Researcher: The target is a cytoplasmic protein, or possibly one domain of it, and the binder is a 63-residue minibinder.

Target sequence: MNDEYLNQLYSDIAQIVAETIPEEWEKFYLYGEVVEGKQTSRFYYYPMNRDEPIYSHNIPELFTMSEEEYYRLWNNLLDTMQELKKAFVANKQEPWTNFTMIVDKTGKMNMDFSYEDLSNTDPHERRTIWNYELLGIMPKSNSGRQILQQYLEEKEKEGNS

Starting binder: MLTLRQQYEIMKAEIEEELGVEISDLEDVEQYEIFQEFFFSKKVFKKSDYEELKELLKKKVLQ

Structure prediction before any mutation:
Amino acid sequence: MNDEYLNQLYSDIAQIVAETIPEEWEKFYLYGEVVEGKQTSRFYYYPMNRDEPIYSHNIPELFTMSEEEYYRLWNNLLDTMQELKKAFVANKQEPWTNFTMIVDKTGKMNMDFSYEDLSNTDPHERRTIWNYELLGIMPKSNSGRQILQQYLEEKEKEGNS
Amino acid sequence: MLTLRQQYEIMKAEIEEELGVEISDLEDVEQYEIFQEFFFSKKVFKKSDYEELKELLKKKVLQ
């Protein structure tokens, strides 16, 4: 297994996301997670000429794409992400648990892999932190703000004095 | 056939009744996003998953 196959899988993932977006877009941020017995994904994208991102799971509600068509594309995305993880294992690379893919309209792509054990983590907490770190989204609920506050306090304690 | 939004609105009404609260517009956005992410974490969304998700959302409302 070589870098050409991995790059093809990155491209396949980006292509599925692009196919899922029902309008012109500037940039998307994809979160992918593959662990034993569980896999999921979500993305945000910025529509062309707009400042507010669209949450991927809202696409069927906001556009004419059916929930059935969205699920088909989403399942194709999950299958491709699983193939990517298999390719890492086949290439004797350490298996990641999750990744972030960032792609702009010029095709510039950044991949960032995380190896964190997710088994005892709260998905809502992880999403709140991810949204803040990647998109600058400030949580609006009391629980979200408490999560972010706790996260920032822990991050400061781990930093230099 | 119920859309994902309609399924959420049913659960929200149950939560509001069970807790005696009204979920604000700001909480509602985040609650629906948690609902969606949980729903999309399951290949098959069963009744036990519905009950688990409802308890999760109730806990978040009370925080």

Where do they meet?

Modeller: The site spans helices, strands and loops of the target. It includes aromatic Y55, Y70, Y71 and W74, basic R42 and R127, acidic E61, E67 and D79, and a loop carrying K140 and S141. The binder's second helix makes most of the starting contacts. Every structure and every effect on binding here is a computational prediction, and none is measured.

Researcher: What does the first trial, E27T in the second helix, do?

Modeller: It gives a poorer predicted binder, so the starting sequence remains the working design. The binder's E27 rests against target S141 and hydrogen-bonds to the backbone of target N142. The variant cannot be placed reliably, so its contacts are unknown. Threonine branches close to the backbone and tends to suit helices poorly, which may contribute.

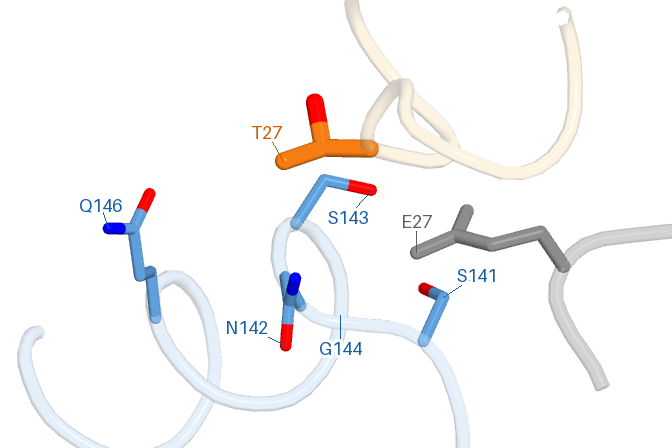
E27T is overlaid on the earlier pose, with the old side chain gray, the new one orange and target residues, including S141 and N142, blue. The close-ups each come from a single predicted structure, whose polar contacts are dashed; the text follows the consensus of the predictions, so the two can differ.

Researcher: And K43R, in the loop after that helix?

Modeller: It is predicted to bind far more tightly and becomes the working design. Lysine only grazes target Q39. Arginine hydrogen-bonds to the target's Q39, N75 and Q82, lies against L78 and forms a salt bridge with D79. Its broad guanidinium group probably reaches several polar partners that lysine's single amine cannot.

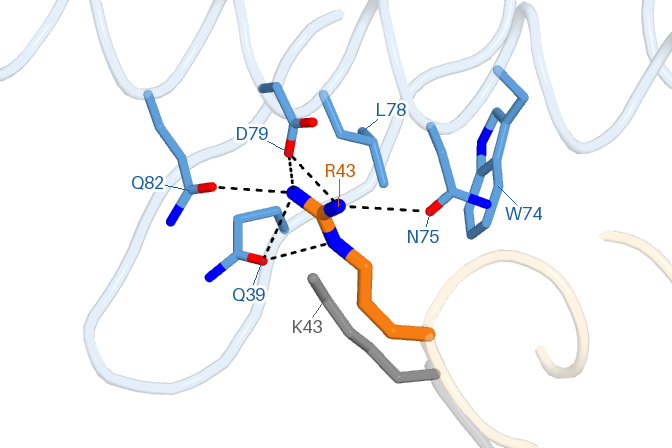
K43R is shown with target Q39, N75, L78, D79 and Q82.

Researcher: How does E37Y, in the second helix, fare?

Modeller: Predicted binding is much worse, and the edit is dropped. The binder's E37 forms salt bridges with target R42 and R127, whereas tyrosine hardly reaches R127. Binder residues E27, I34 and Q36 also lose packing contacts. The two arginines appear to need a negative charge opposite them.

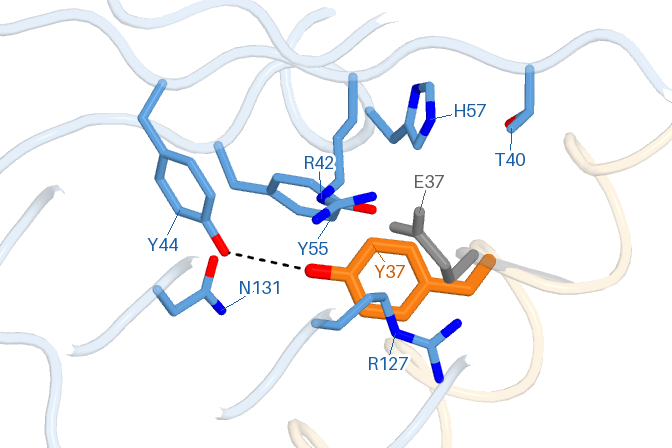
E37Y is shown with target R42, Y55 and R127.

Researcher: What about K60I, in the third helix?

Modeller: This is a far better predicted binder, so K60I joins K43R in the working design. Lysine makes a salt bridge with target D122 and leans on target H124. Isoleucine gives up the bridge, keeps the H124 contact and adds a backbone hydrogen bond with target S143. Contacts shift elsewhere too: binder V29 now meets target K140, while binder I34 leaves H124. A compact hydrophobic residue may let the whole binder settle better.

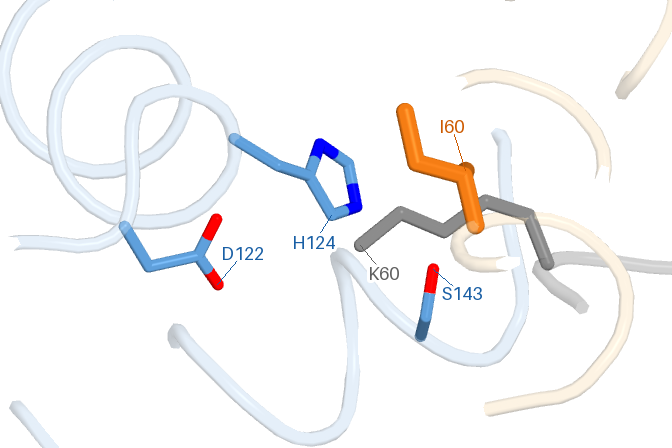
K60I appears beside target D122, H124 and S143.

Researcher: What happens with E30M, in the second helix?

Modeller: It is predicted to bind much more weakly and is not kept. The binder's E30 hydrogen-bonds to the backbone of target K140 and S141, and to the S141 side chain. Methionine touches target H124 and S141 but makes none of those bonds. The carboxylate seems to hold this loop in a way that nonpolar contact cannot replace.

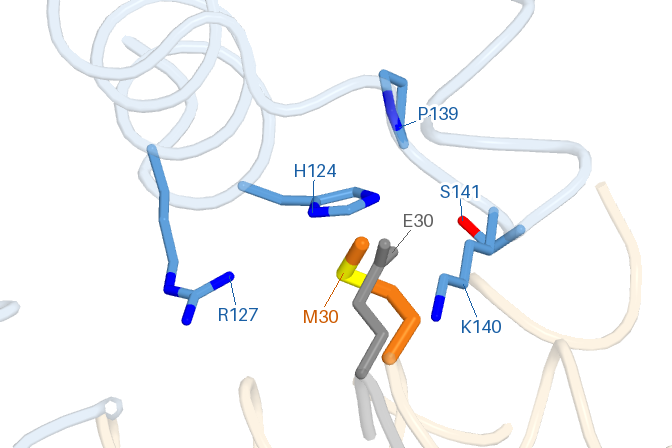
E30M is shown with target H124, K140 and S141.

Researcher: And E33W together with F40Q, in the same helix?

Modeller: The pair makes a far poorer predicted binder and is discarded. The binder's E33 contacts target Y55 and pairs with target R127, while its F40 nestles among the target's H57, Y70, Y71 and W74. No dependable pose emerges for the variant. Polar glutamine plausibly suits that aromatic cluster badly, but tryptophan's bulk could also be responsible.

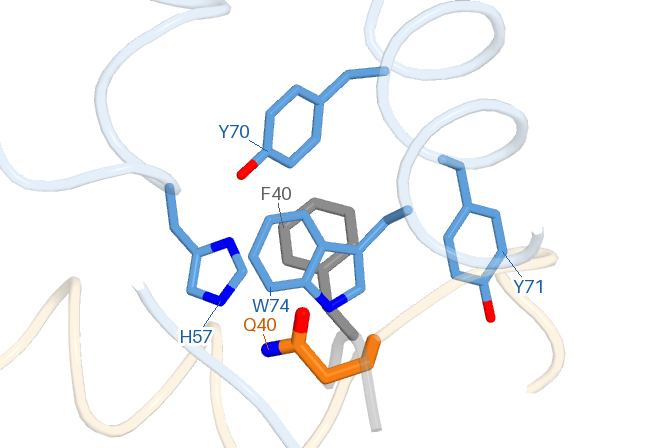
F40Q is overlaid on the earlier pose, with target H57, Y70, Y71 and W74.

Researcher: What does L4R do in the first helix?

Modeller: It is predicted to bind worse, so leucine stays. Leucine lies against target E67 and makes a backbone hydrogen bond with it. Arginine instead forms a salt bridge with E67 and bonds to the backbone of target H57. Other contacts come and go, with binder V29 and E30 losing their packing against target K140. Those losses may outweigh the new charge pair.

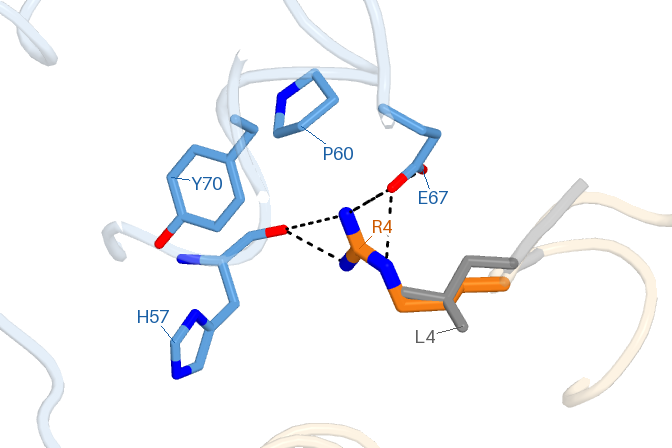
L4R appears with target H57, P60, E67 and Y70.

Researcher: Back in the third helix, what about I60Y?

Modeller: Predicted binding is far weaker, and the working design keeps isoleucine. Tyrosine still meets target H124 and adds a hydrogen bond to target D122, but the backbone bond with target S143 disappears. Binder L26 and E30 also stop packing against target K140. The larger ring may disturb how the binder sits on that loop.

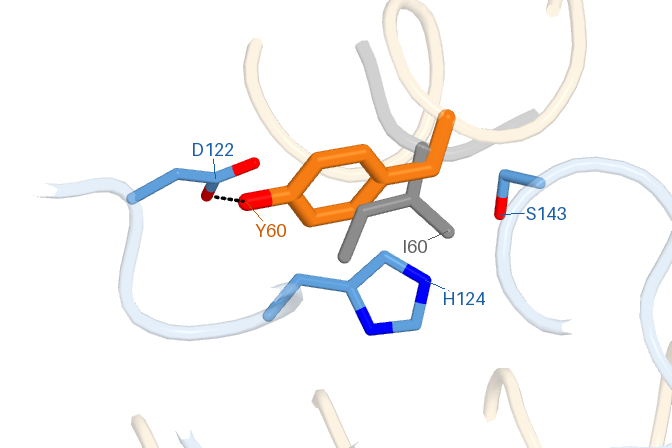
I60Y is shown with target D122, H124 and S143.

Researcher: And E33F in the second helix with I60S in the third?

Modeller: Together they are predicted to bind much worse, and neither is kept. Phenylalanine stays against target Y55 but loses the backbone bond there and the salt bridge to target R127. Serine has no consistent partner, where isoleucine engages target H124 and S143. Serine may be too small, though this trial cannot divide the blame.

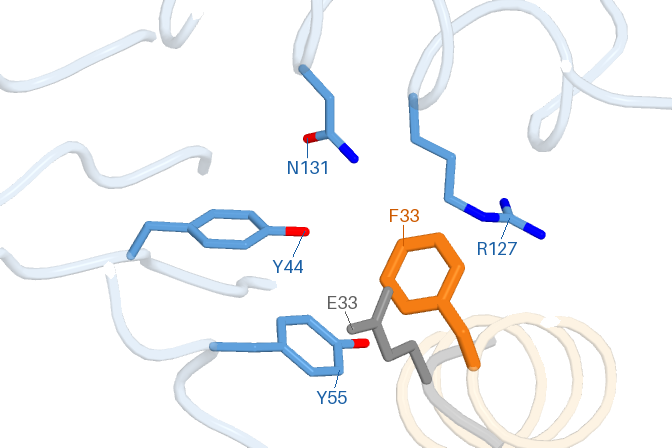
E33F is shown with target Y44, Y55, R127 and N131.

Researcher: How does Q36L, in the second helix, turn out?

Modeller: It is a much poorer predicted binder and is set aside. Both side chains lie against target H57, but only glutamine hydrogen-bonds to target N58. Since the packing survives, the polar amide is probably what matters here.

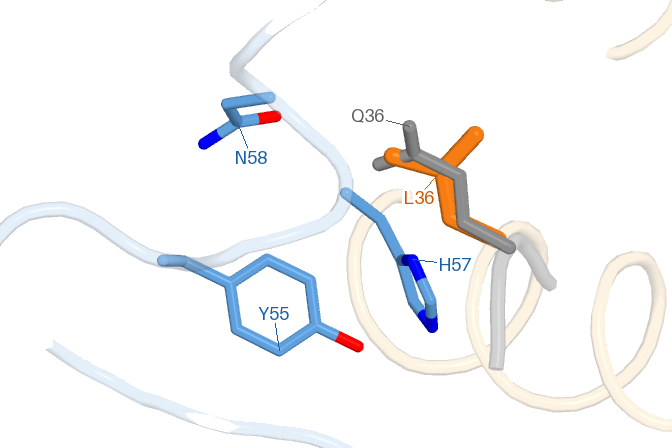
Q36L appears beside target Y55, H57 and N58.

Researcher: What about Y32F in that helix, with R43Y in the following loop?

Modeller: The variant is predicted to bind far more weakly, so both edits are dropped. Without its hydroxyl, binder residue 32 loses the hydrogen bond to target E61 and only brushes it. Tyrosine at binder position 43 lies against target N75 and L78, but trades the salt bridge with target D79 for a hydrogen bond and loses target Q39. Either edit's loss of polar contacts could account for the result.

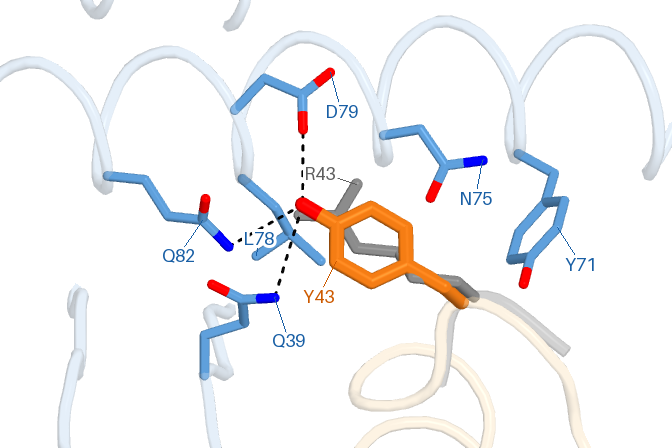
R43Y is shown with target Q39, N75, L78 and D79.

Researcher: And Q63L, at the binder's C-terminus?

Modeller: Predicted binding is about the same, and the working design is unchanged. Glutamine and leucine both rest on target S143, suggesting that this contact depends little on polarity.

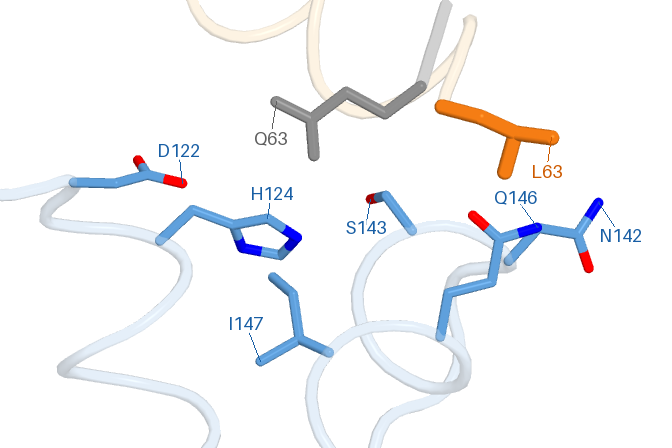
Q63L appears with target N142, S143 and Q146.

Researcher: What comes of L4A in the first helix with E33L in the second?

Modeller: The pair is predicted to bind about as well as the working design and is not carried forward. Alanine keeps the backbone bond with target E67 but loses the packing. Leucine keeps both kinds of contact with target Y55 and gives up the salt bridge to target R127. That bridge therefore looks dispensable, although the other edit or shifted contacts could mask a cost.

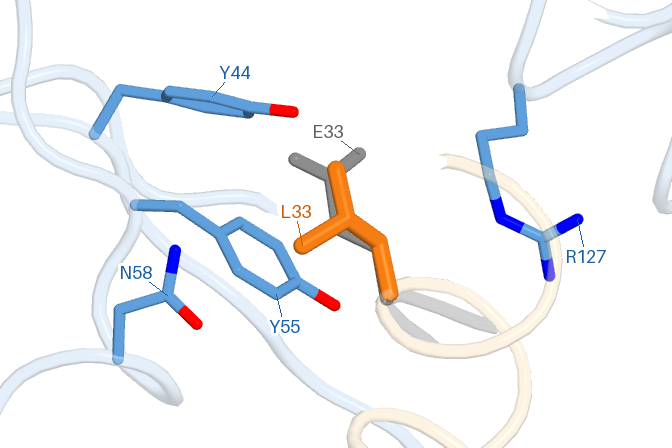
E33L is shown with target Y44, Y55, N58 and R127.

Researcher: And E27A with V29I, both in the second helix?

Modeller: There is no real change in predicted binding, so the working design stays. Alanine touches target S141 as glutamate does, and isoleucine takes over valine's contact with target K140. At least in this pairing, binder position 27 seems not to need a charge.

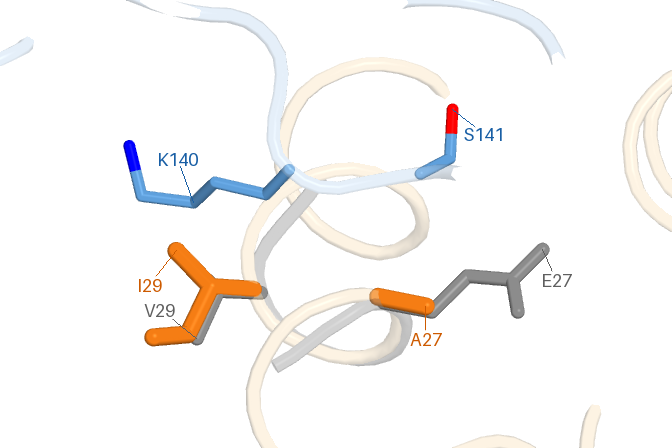
E27A and V29I appear beside target K140 and S141.

Researcher: What about L4V in the first helix, paired with V29I?

Modeller: That is a better predicted binder, and both edits enter the working design. Valine preserves leucine's packing and backbone bond with target E67, and isoleucine still meets target K140. The gain in contacts is nearby, where binder R5 now rests against target E61. A subtle change of fit is plausible, but neither edit is tested alone, so they share the credit.

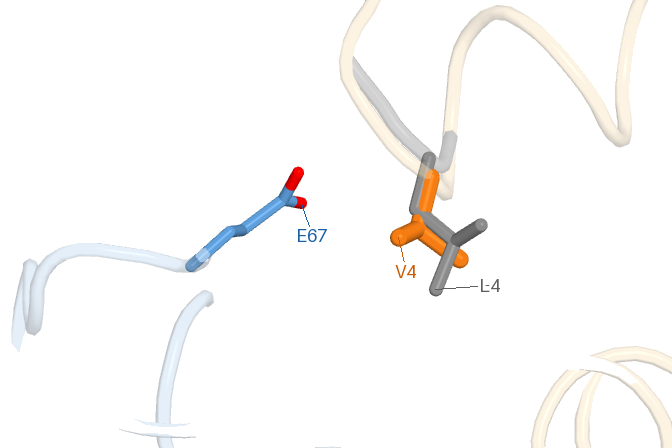
L4V is shown with target E67.

Researcher: How do F40L in the second helix and R43K in the loop fare?

Modeller: They are predicted to bind far worse and are rejected. Leucine retains the target's H57, Y71 and W74 but misses Y70. Lysine makes no lasting contact, giving up arginine's links to target Q39, Y71 and D79. The earlier K43R trial suggests that the reversal is costly, while leucine's share remains unknown.

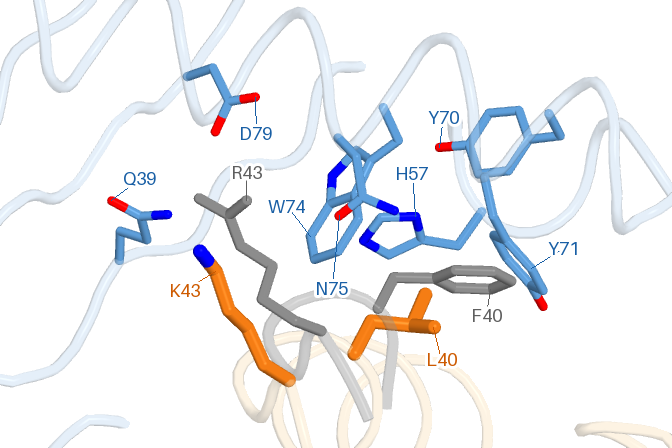
F40L and R43K are shown with target Q39, H57, Y70, Y71, W74 and D79.

Researcher: What does E27W do in the second helix?

Modeller: It yields a much poorer predicted binder, so glutamate stays. Both residues touch target S141, so the local contact does not explain the drop. Elsewhere, binder I29, I34 and S41 lose their packing against target K140, R127 and T40, respectively, as other contacts form. The bulky ring may shift the helix.

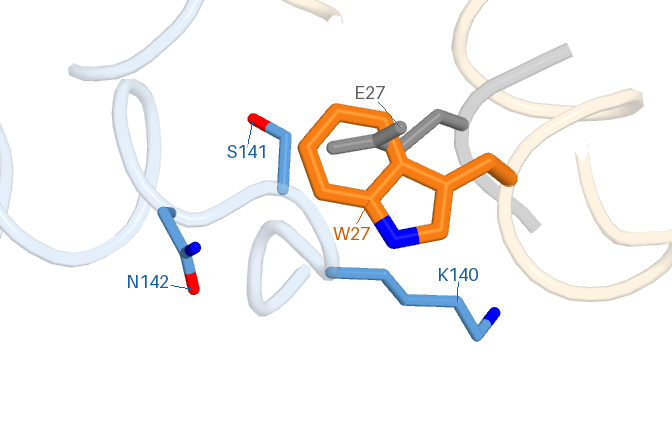
E27W appears with target K140, S141 and N142.

Researcher: And E37R, further along that helix?

Modeller: It is predicted to bind far more weakly and is not kept. The binder's E37 pairs with target R42 and R127, and the variant has no trustworthy pose to compare. Repulsion from those arginines is a likely cause, and together with E37Y this points to a need for negative charge.

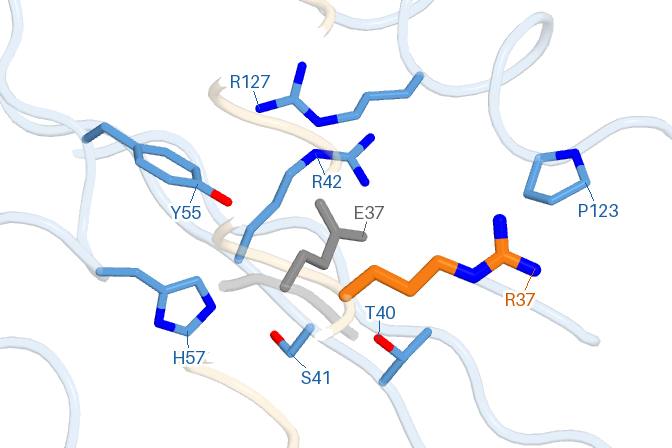
E37R is overlaid on the earlier pose, with target R42, Y55 and R127.

Researcher: Which design is best overall?

Modeller: The one carrying L4V, V29I, K43R and K60I. It is a far better predicted binder than the start, and its interface is modelled with confidence.

Final sequence: MLTVRQQYEIMKAEIEEELGVEISDLEDIEQYEIFQEFFFSKRVFKKSDYEELKELLKKIVLQ

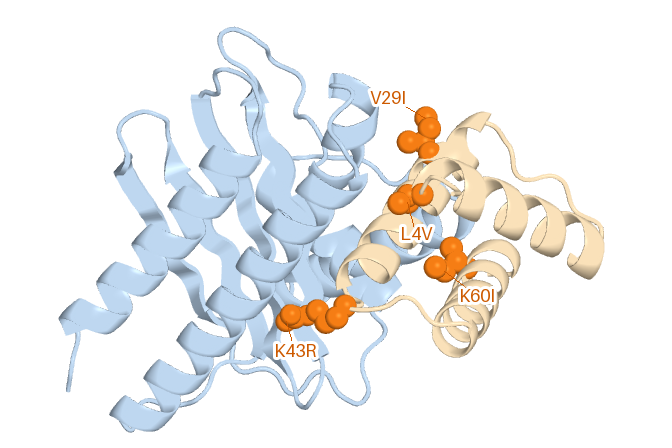
The final complex shows the target in pale blue and the binder in pale orange, with orange spheres for the side chains changed by L4V, V29I, K43R and K60I.

Researcher: So what does this target want from a binder?

Modeller: The predictions favor well-matched polar groups: glutamate at binder position 37 for target R42 and R127, glutamate at 30 for the target loop at K140 and S141, glutamine at 36 beside target H57 and N58, and arginine at 43 for target Q39 and D79. They also favor compact, hydrophobic isoleucine at 60 against target H124 and, as a pair, valine at 4 and isoleucine at 29. The binder's F40 in the aromatic cluster and its Y32 facing target E61 look worth keeping, though each is changed only alongside another edit.

Binder position 63 tolerates leucine, and in paired edits 27 tolerates alanine and 33 leucine. The predictions argue against removing or reversing the charge at 37, trading hydrogen bonds for nonpolar contact at 30 or 36, and placing large aromatics at 27 or 60. They also disfavor threonine at 27, arginine at 4, and lysine at 43 or 60.